# Mutating a nanobody against a DUF6455 protein

The target is a DUF6455 domain-containing protein from Rhodobacterales.

Target sequence: MSDRETLRRHAGLVDKMATTLGVDLQEVAIEGSLRFDEISDAVLRCAECPNPGHCEAFLARYPAASKAPEYCRNTELLSRLIP

Starting nanobody, numbered sequentially along the chain: EVQLVESGGGLVQPGGSLRLSCAASGRSISYLDTAWYRQAPGKGRELVAGITDLDIIIYADSVKGRFTISRDNAKNTLYLQMNSLRPEDTAVYYCVAVSKYPTPYGPFTFDRTEYWGQGTLVTVSS

Backbone model:
């Protein structure tokens, strides 16, 4: 129960972080730039985030950004997807 | 190790409905990332809808609101309900499953094996 709720929280964080960096994860999956199965990998990496509270505050404060915070476990993936 | 068998394709009139099924064997579908792809004549394969092992669902814009992906873990079967079908939906539809295994090269690094069904033809024609 808590594991599933944690995964939902982090799925939301992954999506919001991508959007903040100018990436629509669903669109890039449809285009083939992202494998559809990499989305769950990103969620699992995000669930291991050391600072989800800071991530949430960052996303609330910045509607757009050029980089994810240094602690983000998805920086490599997201940098590959930024146009 | 995983085998996928599609069924449910056929000839249907525009505006009609079909339900595609993909029976999986070898592993539980609940541990797999699964999707439907399609390939129209003379075109490449495209993702239609996906459902990950975390139940994250993706739809192509062209099918949103018309198609529904689902799975039944007890029957180990992936489904695609296709409503309001159009001639441009004519294609061979493939069931795809991805199995992921951790590797020793770092945290969250996975080997992947893709499994594809043989495809089922959907023809939408007046």
């Amino acid at each position: 129960m808590s594991d599933r709720e944690t995964l939902r929280r982090h799925a939301g964080l992954v999506d919001k972080m991508a959007t903040t960096l100018g990436v629509d994860l669903q669109e890039v999956a449809i285009e083939g730039s992202l494998r559809f199965d990499e989305i769950s990998d990103a969620v699992l990496r995000c669930a291991e985030c050391p600072n989800p509270g800071h991530c949430e505050a960052f996303l609330a404060r910045y509607p757009a950004a050029s980089k994810a915070p240094e602690y983000c476990r998805n920086t490599e993936l997201l940098s590959r997807l930024i146009p | 190790e995983v085998q996928l068998v599609e069924s449910g394709g056929g000839l249907v009139q525009p505006g009609g409905s079909l339900r595609l099924s993909c029976a999986a064997s070898g592993r539980s579908i609940s541990y797999l990332d699964t999707a439907w792809y399609r390939q129209a004549p003379g075109k490449g394969r495209e993702l239609v809808a996906g459902i990950t092992d975390l139940d994250i669902i993706i739809y192509a814009d062209s099918v949103k609101g018309r198609f529904t992906i689902s799975r039944d873990n007890a029957k180990n079967t992936l489904y695609l309900q296709m409503n309001s079908l159009r001639p441009e939906d004519t294609a061979v539809y493939y069931c795809v499953a991805v199995s992921k295994y951790p590797t020793p090269y770092g945290p969250f690094t996975f080997d992947r094996t893709e499994y594809w069904g043989q495809g089922t033809l959907v023809t939408v024609s007046s």

All structures and binding effects here are computed rather than measured, and may be mistaken.

## 1. T109R

Is the T109R mutant predicted to be a poorer binder than the baseline, the starting nanobody?

Prediction: No, an equivalent binder. Neither threonine nor arginine at this CDR3 position keeps a steady hold on the target in this model, which may explain the tie. The baseline stays.

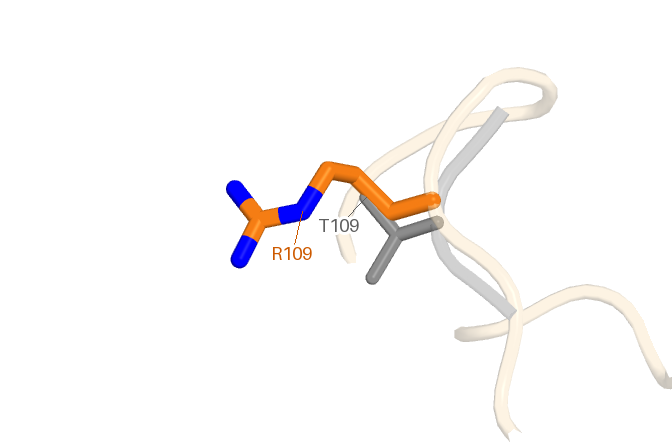
T109R, with no target residue near enough to draw; close-ups show old side chains in gray, new ones in orange and target residues in blue. Dashes in these pictures mark polar contacts in a single prediction; some don't hold up in repeat predictions, and the text doesn't count them.

## 2. I56L

If you try I56L, what outcome for binding do you anticipate?

Prediction: A decline. In CDR2, I56 rests against the target's helical I39, while the mutant cannot be placed reliably. Leucine is similarly hydrophobic but branches farther from the backbone, so shape may matter here. I56 stays.

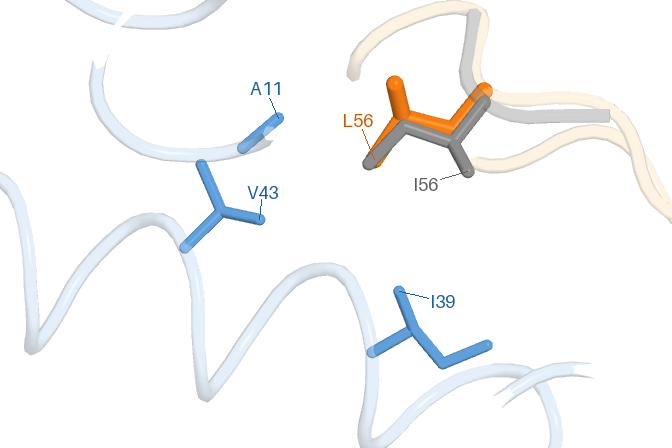
I56L beside target residues A11, I39 and V43.

## 3. I58Y

How is I58Y expected to fare against the baseline?

Prediction: It fares worse. In CDR2, I58 sits on a hydrophobic patch formed by target I30, F36 and I39. The mutant yields no dependable pose, but tyrosine may be too bulky or polar for that patch. It is dropped.

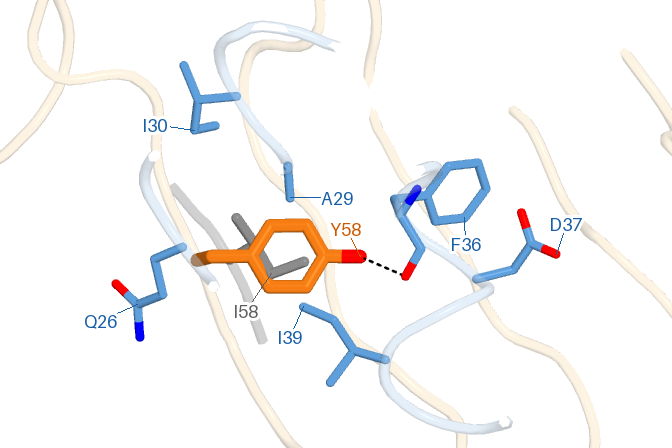
I58Y among target residues including I30, F36 and I39.

## 4. E114D

What happens to modelled binding if we go with E114D?

Prediction: It improves. Both acids form a salt bridge from CDR3 to R35 in a target loop, so the contacts alone do not explain the gain. The shorter aspartate may hold that bridge with less flexibility to lose. This mutant becomes the baseline.

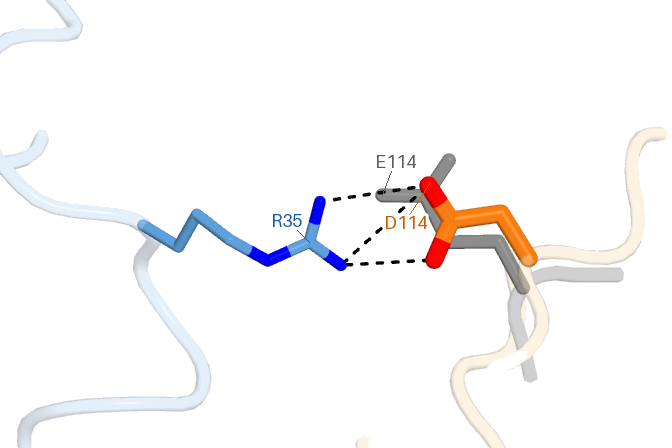
E114D beside target R35.

## 5. D33E/R112S

What short phrase describes the predicted binding consequence of D33E/R112S?

Prediction: Steep decline. In CDR1, D33 lies against target F36 and the like-charged D37. In CDR3, R112 forms salt bridges with target D37 and D41, which serine cannot supply. That loss is a plausible cause, but the mutant has no reliable pose and neither mutation is isolated. Both are dropped.

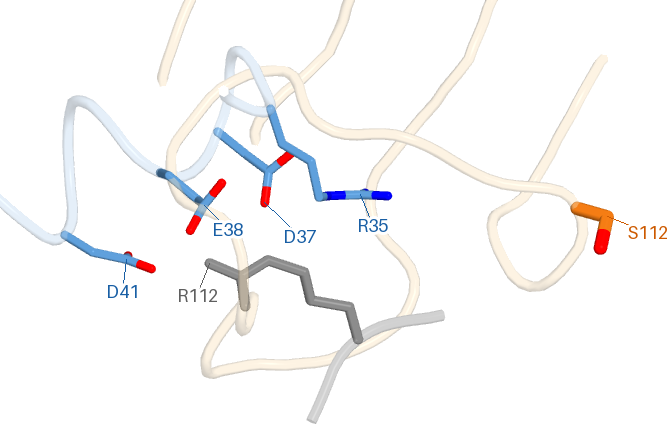
R112S, laid onto the baseline's pose, near target R35, D37, E38 and D41.

## 6. K100Y

Is K100Y expected to be harmful or helpful to the complex?

Prediction: Very harmful. From CDR3, K100 hydrogen-bonds to the backbone of target D37 and pairs with the charge of target D41. The mutant cannot be positioned with confidence, though a neutral ring seems a poor substitute for lysine at this acidic patch. K100 stays.

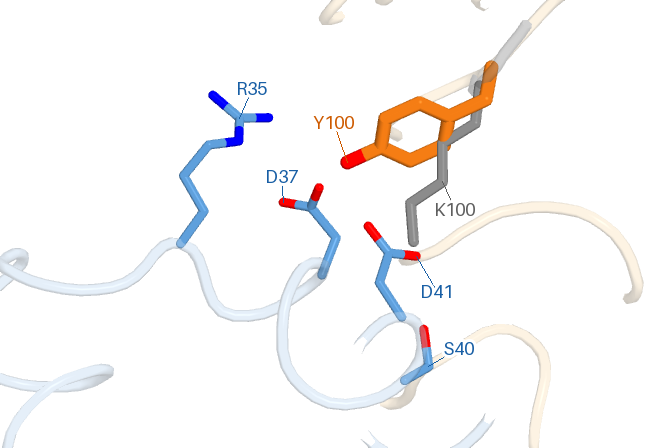
K100Y, laid onto the baseline's pose, near target R35, D37, S40 and D41.

## 7. D53H/I58L

Is D53H/I58L predicted to be a poorer binder than the baseline?

Prediction: No, a better one. In CDR2, D53 only grazes target S40, and H53 only grazes S40 and L44. Leucine at binder position 58 keeps target F36 and I39 while trading I30 for Q26. The binder's K100 also gains a salt bridge with target D37. Repacking or removing a negative charge could help, but their effects cannot be separated. Both mutations join the baseline.

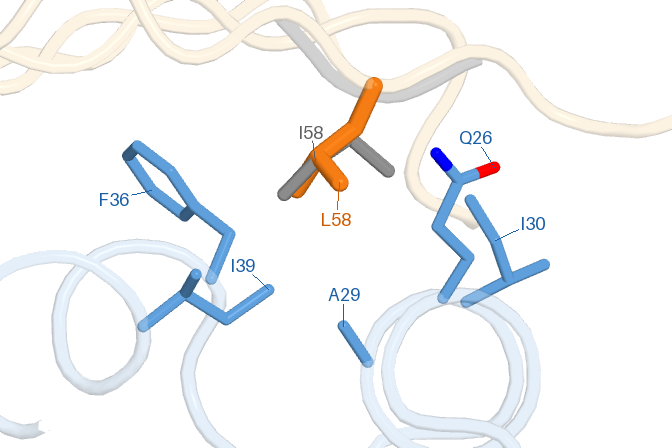
I58L among target Q26, A29, I30, F36 and I39.

## 8. D33E/R112S

If you try D33E/R112S on this updated baseline, what outcome do you anticipate?

Prediction: A large decline again. The binder's E33 still lies against target F36 and D37, but S112 has no lasting contact where R112 bridges to target D37 and D41. This suggests, without proving, that losing arginine is the main cost. A salt bridge gained between binder D55 and target R4 does not compensate, and the baseline stays.

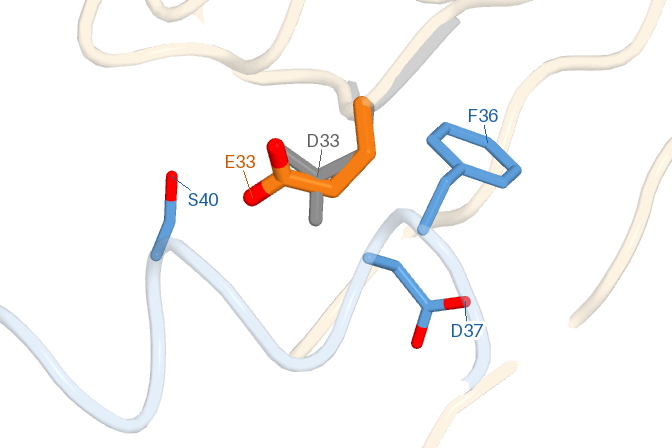
D33E beside target F36, D37 and S40.

## 9. K100R/R112H

Briefly, how is K100R/R112H expected to fare against the baseline?

Prediction: It fares worse. The binder's R100 keeps the hydrogen bond to target D37's backbone and the salt bridge to D41, but loses the bridge to D37. Binder H112 offers those acids hydrogen bonds in place of salt bridges. Reduced charge pairing probably outweighs gains elsewhere, such as binder F110 meeting target L44. Neither mutation is kept.

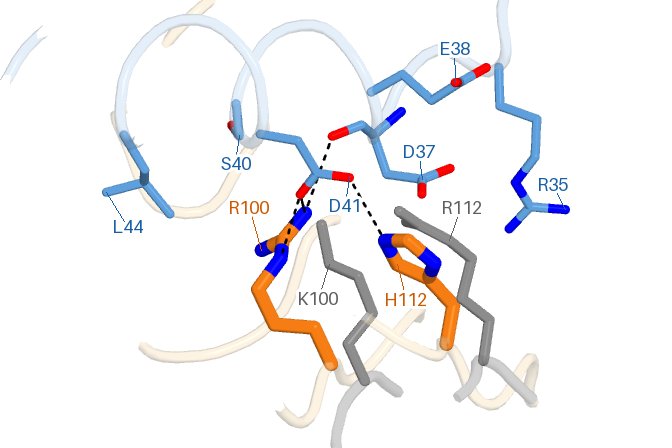
K100R/R112H near target residues including R35, D37 and D41.

## 10. Y105R/T109R

What happens to modelled binding with Y105R/T109R?

Prediction: It improves. In CDR3, position 105 has no stable contact before or after. Unlike threonine, R109 now forms a salt bridge with target E76 and a hydrogen bond to target R73's backbone, despite the like-charged target R45 nearby. Binder F108 gains a backbone hydrogen bond to R45. These contacts may explain the gain, yet T109R alone is neutral in the starting nanobody, so Y105R or the intervening mutations may matter too. The pair joins the baseline.

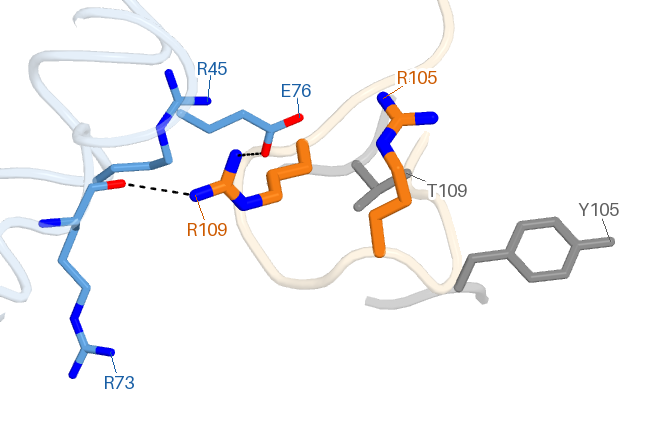
Y105R/T109R with target R45, R73 and E76.

## 11. K100S

What short phrase sums up the predicted effect of K100S on binding?

Prediction: Sharp decline. Serine merely brushes target D37 and D41, giving up lysine's salt bridges and hydrogen bond. Binder F108 also loses target L44 and its hydrogen bond to R45, while gaining R73. Both reach and positive charge appear to matter at position 100, so lysine stays.

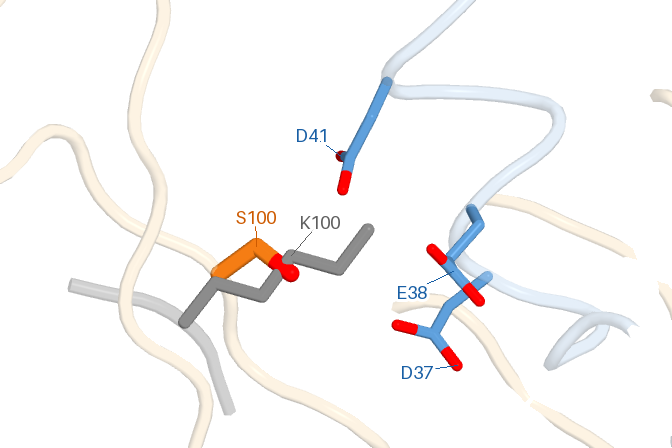
K100S near target D37, E38 and D41.

## 12. H53E/P102R

Is H53E/P102R predicted to harm or help the complex?

Prediction: It harms it greatly. The binder's E53, like H53, only skims target S40 and L44. In CDR3, R102 bridges to target E48, where proline has no steady contact, but binder K100 loses its salt bridge to target D37. An added acid near an acidic helix, or a loop loosened without proline, could be responsible. Both mutations are dropped.

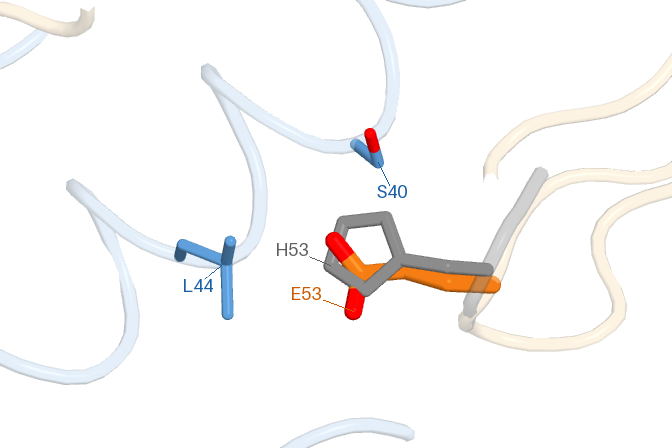
H53E beside target S40 and L44.

## 13. D33S

Is D33S expected to make a poorer binder than the baseline?

Prediction: Yes, a poorer binder. Serine removes a negative charge near target D37, but also stops packing against that residue, keeping only target F36. Binder R109 loses its hydrogen bond to target R73 as well. Fit at position 33 may count for more than relieving repulsion. D33 stays.

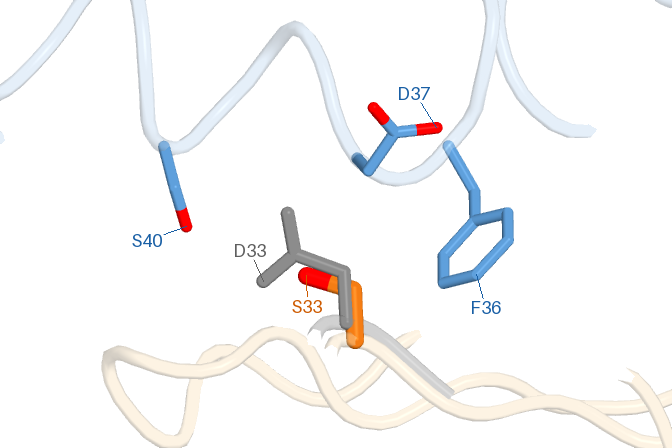
D33S beside target F36, D37 and S40.

## 14. D33S/P102R

If you try D33S/P102R, what do you anticipate for binding?

Prediction: A large decline. Here binder S33 retains target F36 and D37, and R102, like proline, finds no steady partner. Binder A60 loses target I30, and binder R109 loses its bond to target R73. The drop exceeds that of D33S alone, suggesting that P102R adds a cost in this combination. The baseline stays.

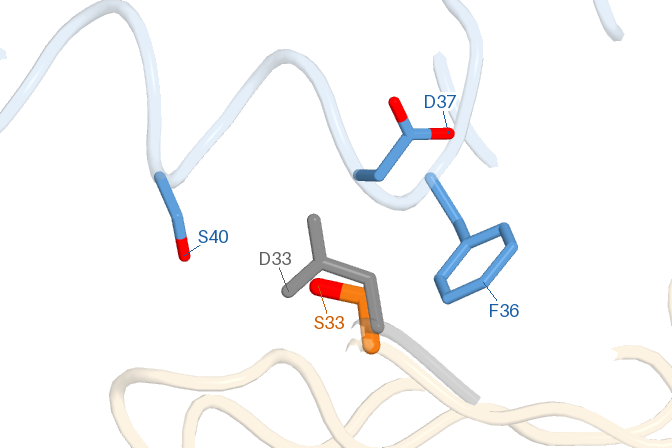
D33S in the double mutant, with target F36, D37 and S40.

## 15. T34Y

How is T34Y predicted to fare compared with the baseline?

Prediction: About equally. Both threonine and tyrosine at this CDR1 position hardly reach target F36, so the ring apparently adds little to the interface. T34 stays.

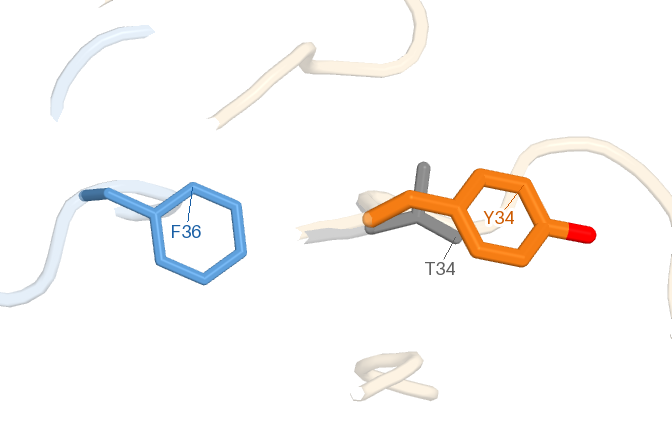
T34Y near target F36.

## 16. P102R/F108L

What happens to computed binding if we go with P102R/F108L?

Prediction: It is roughly unchanged. In CDR3, L108 preserves phenylalanine's packing against target L44, R45 and E48, along with the backbone hydrogen bond. Binder R102 just grazes target E48, and binder R109 loses its bond to target R73. An aromatic ring at 108 seems dispensable, although the mutations could offset each other. Neither is kept.

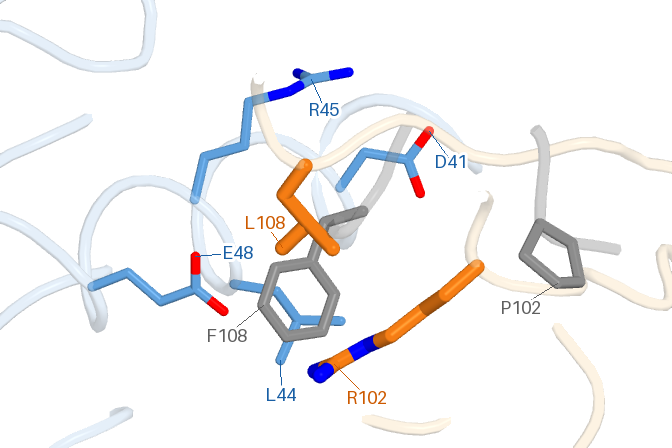
P102R/F108L near target D41, L44, R45 and E48.

## What the target wants

The best design carries D53H/I58L/Y105R/T109R/E114D. It is predicted to bind far better than the starting nanobody, with moderate confidence in the modelled interface.

Final sequence: EVQLVESGGGLVQPGGSLRLSCAASGRSISYLDTAWYRQAPGKGRELVAGITHLDIILYADSVKGRFTISRDNAKNTLYLQMNSLRPEDTAVYYCVAVSKYPTPRGPFRFDRTDYWGQGTLVTVSS

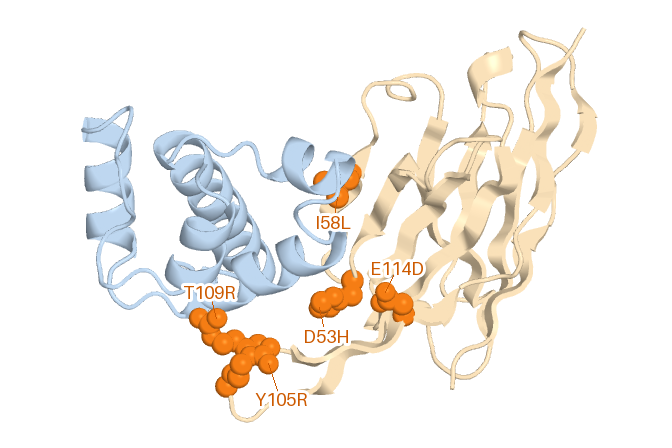
The final complex, with the target pale blue, the binder pale orange and the mutated side chains as orange spheres.

The predictions favor positive side chains facing target D37 and D41, specifically the binder's K100 and R112. Every mutant replacing either fares worse, although R112 is never changed alone. Around these, they favor aspartate at binder position 114 for target R35 and, in company with R105, arginine at 109 for target E76.

They also favor compact hydrophobic side chains in CDR2, where L54, I56 and L58 cover target F36, I39, V43 and L44. Binder A35, Y37 and V98 add packing around target F36, while framework L47 and A60 meet target I30. Binder position 108 appears to accept phenylalanine or leucine.

In the binder, the predictions argue against leucine at 56, tyrosine at 58, and swapping D33 for serine merely because it sits near another acid. No mutant containing P102R improves on its baseline, even when the arginine forms a new salt bridge.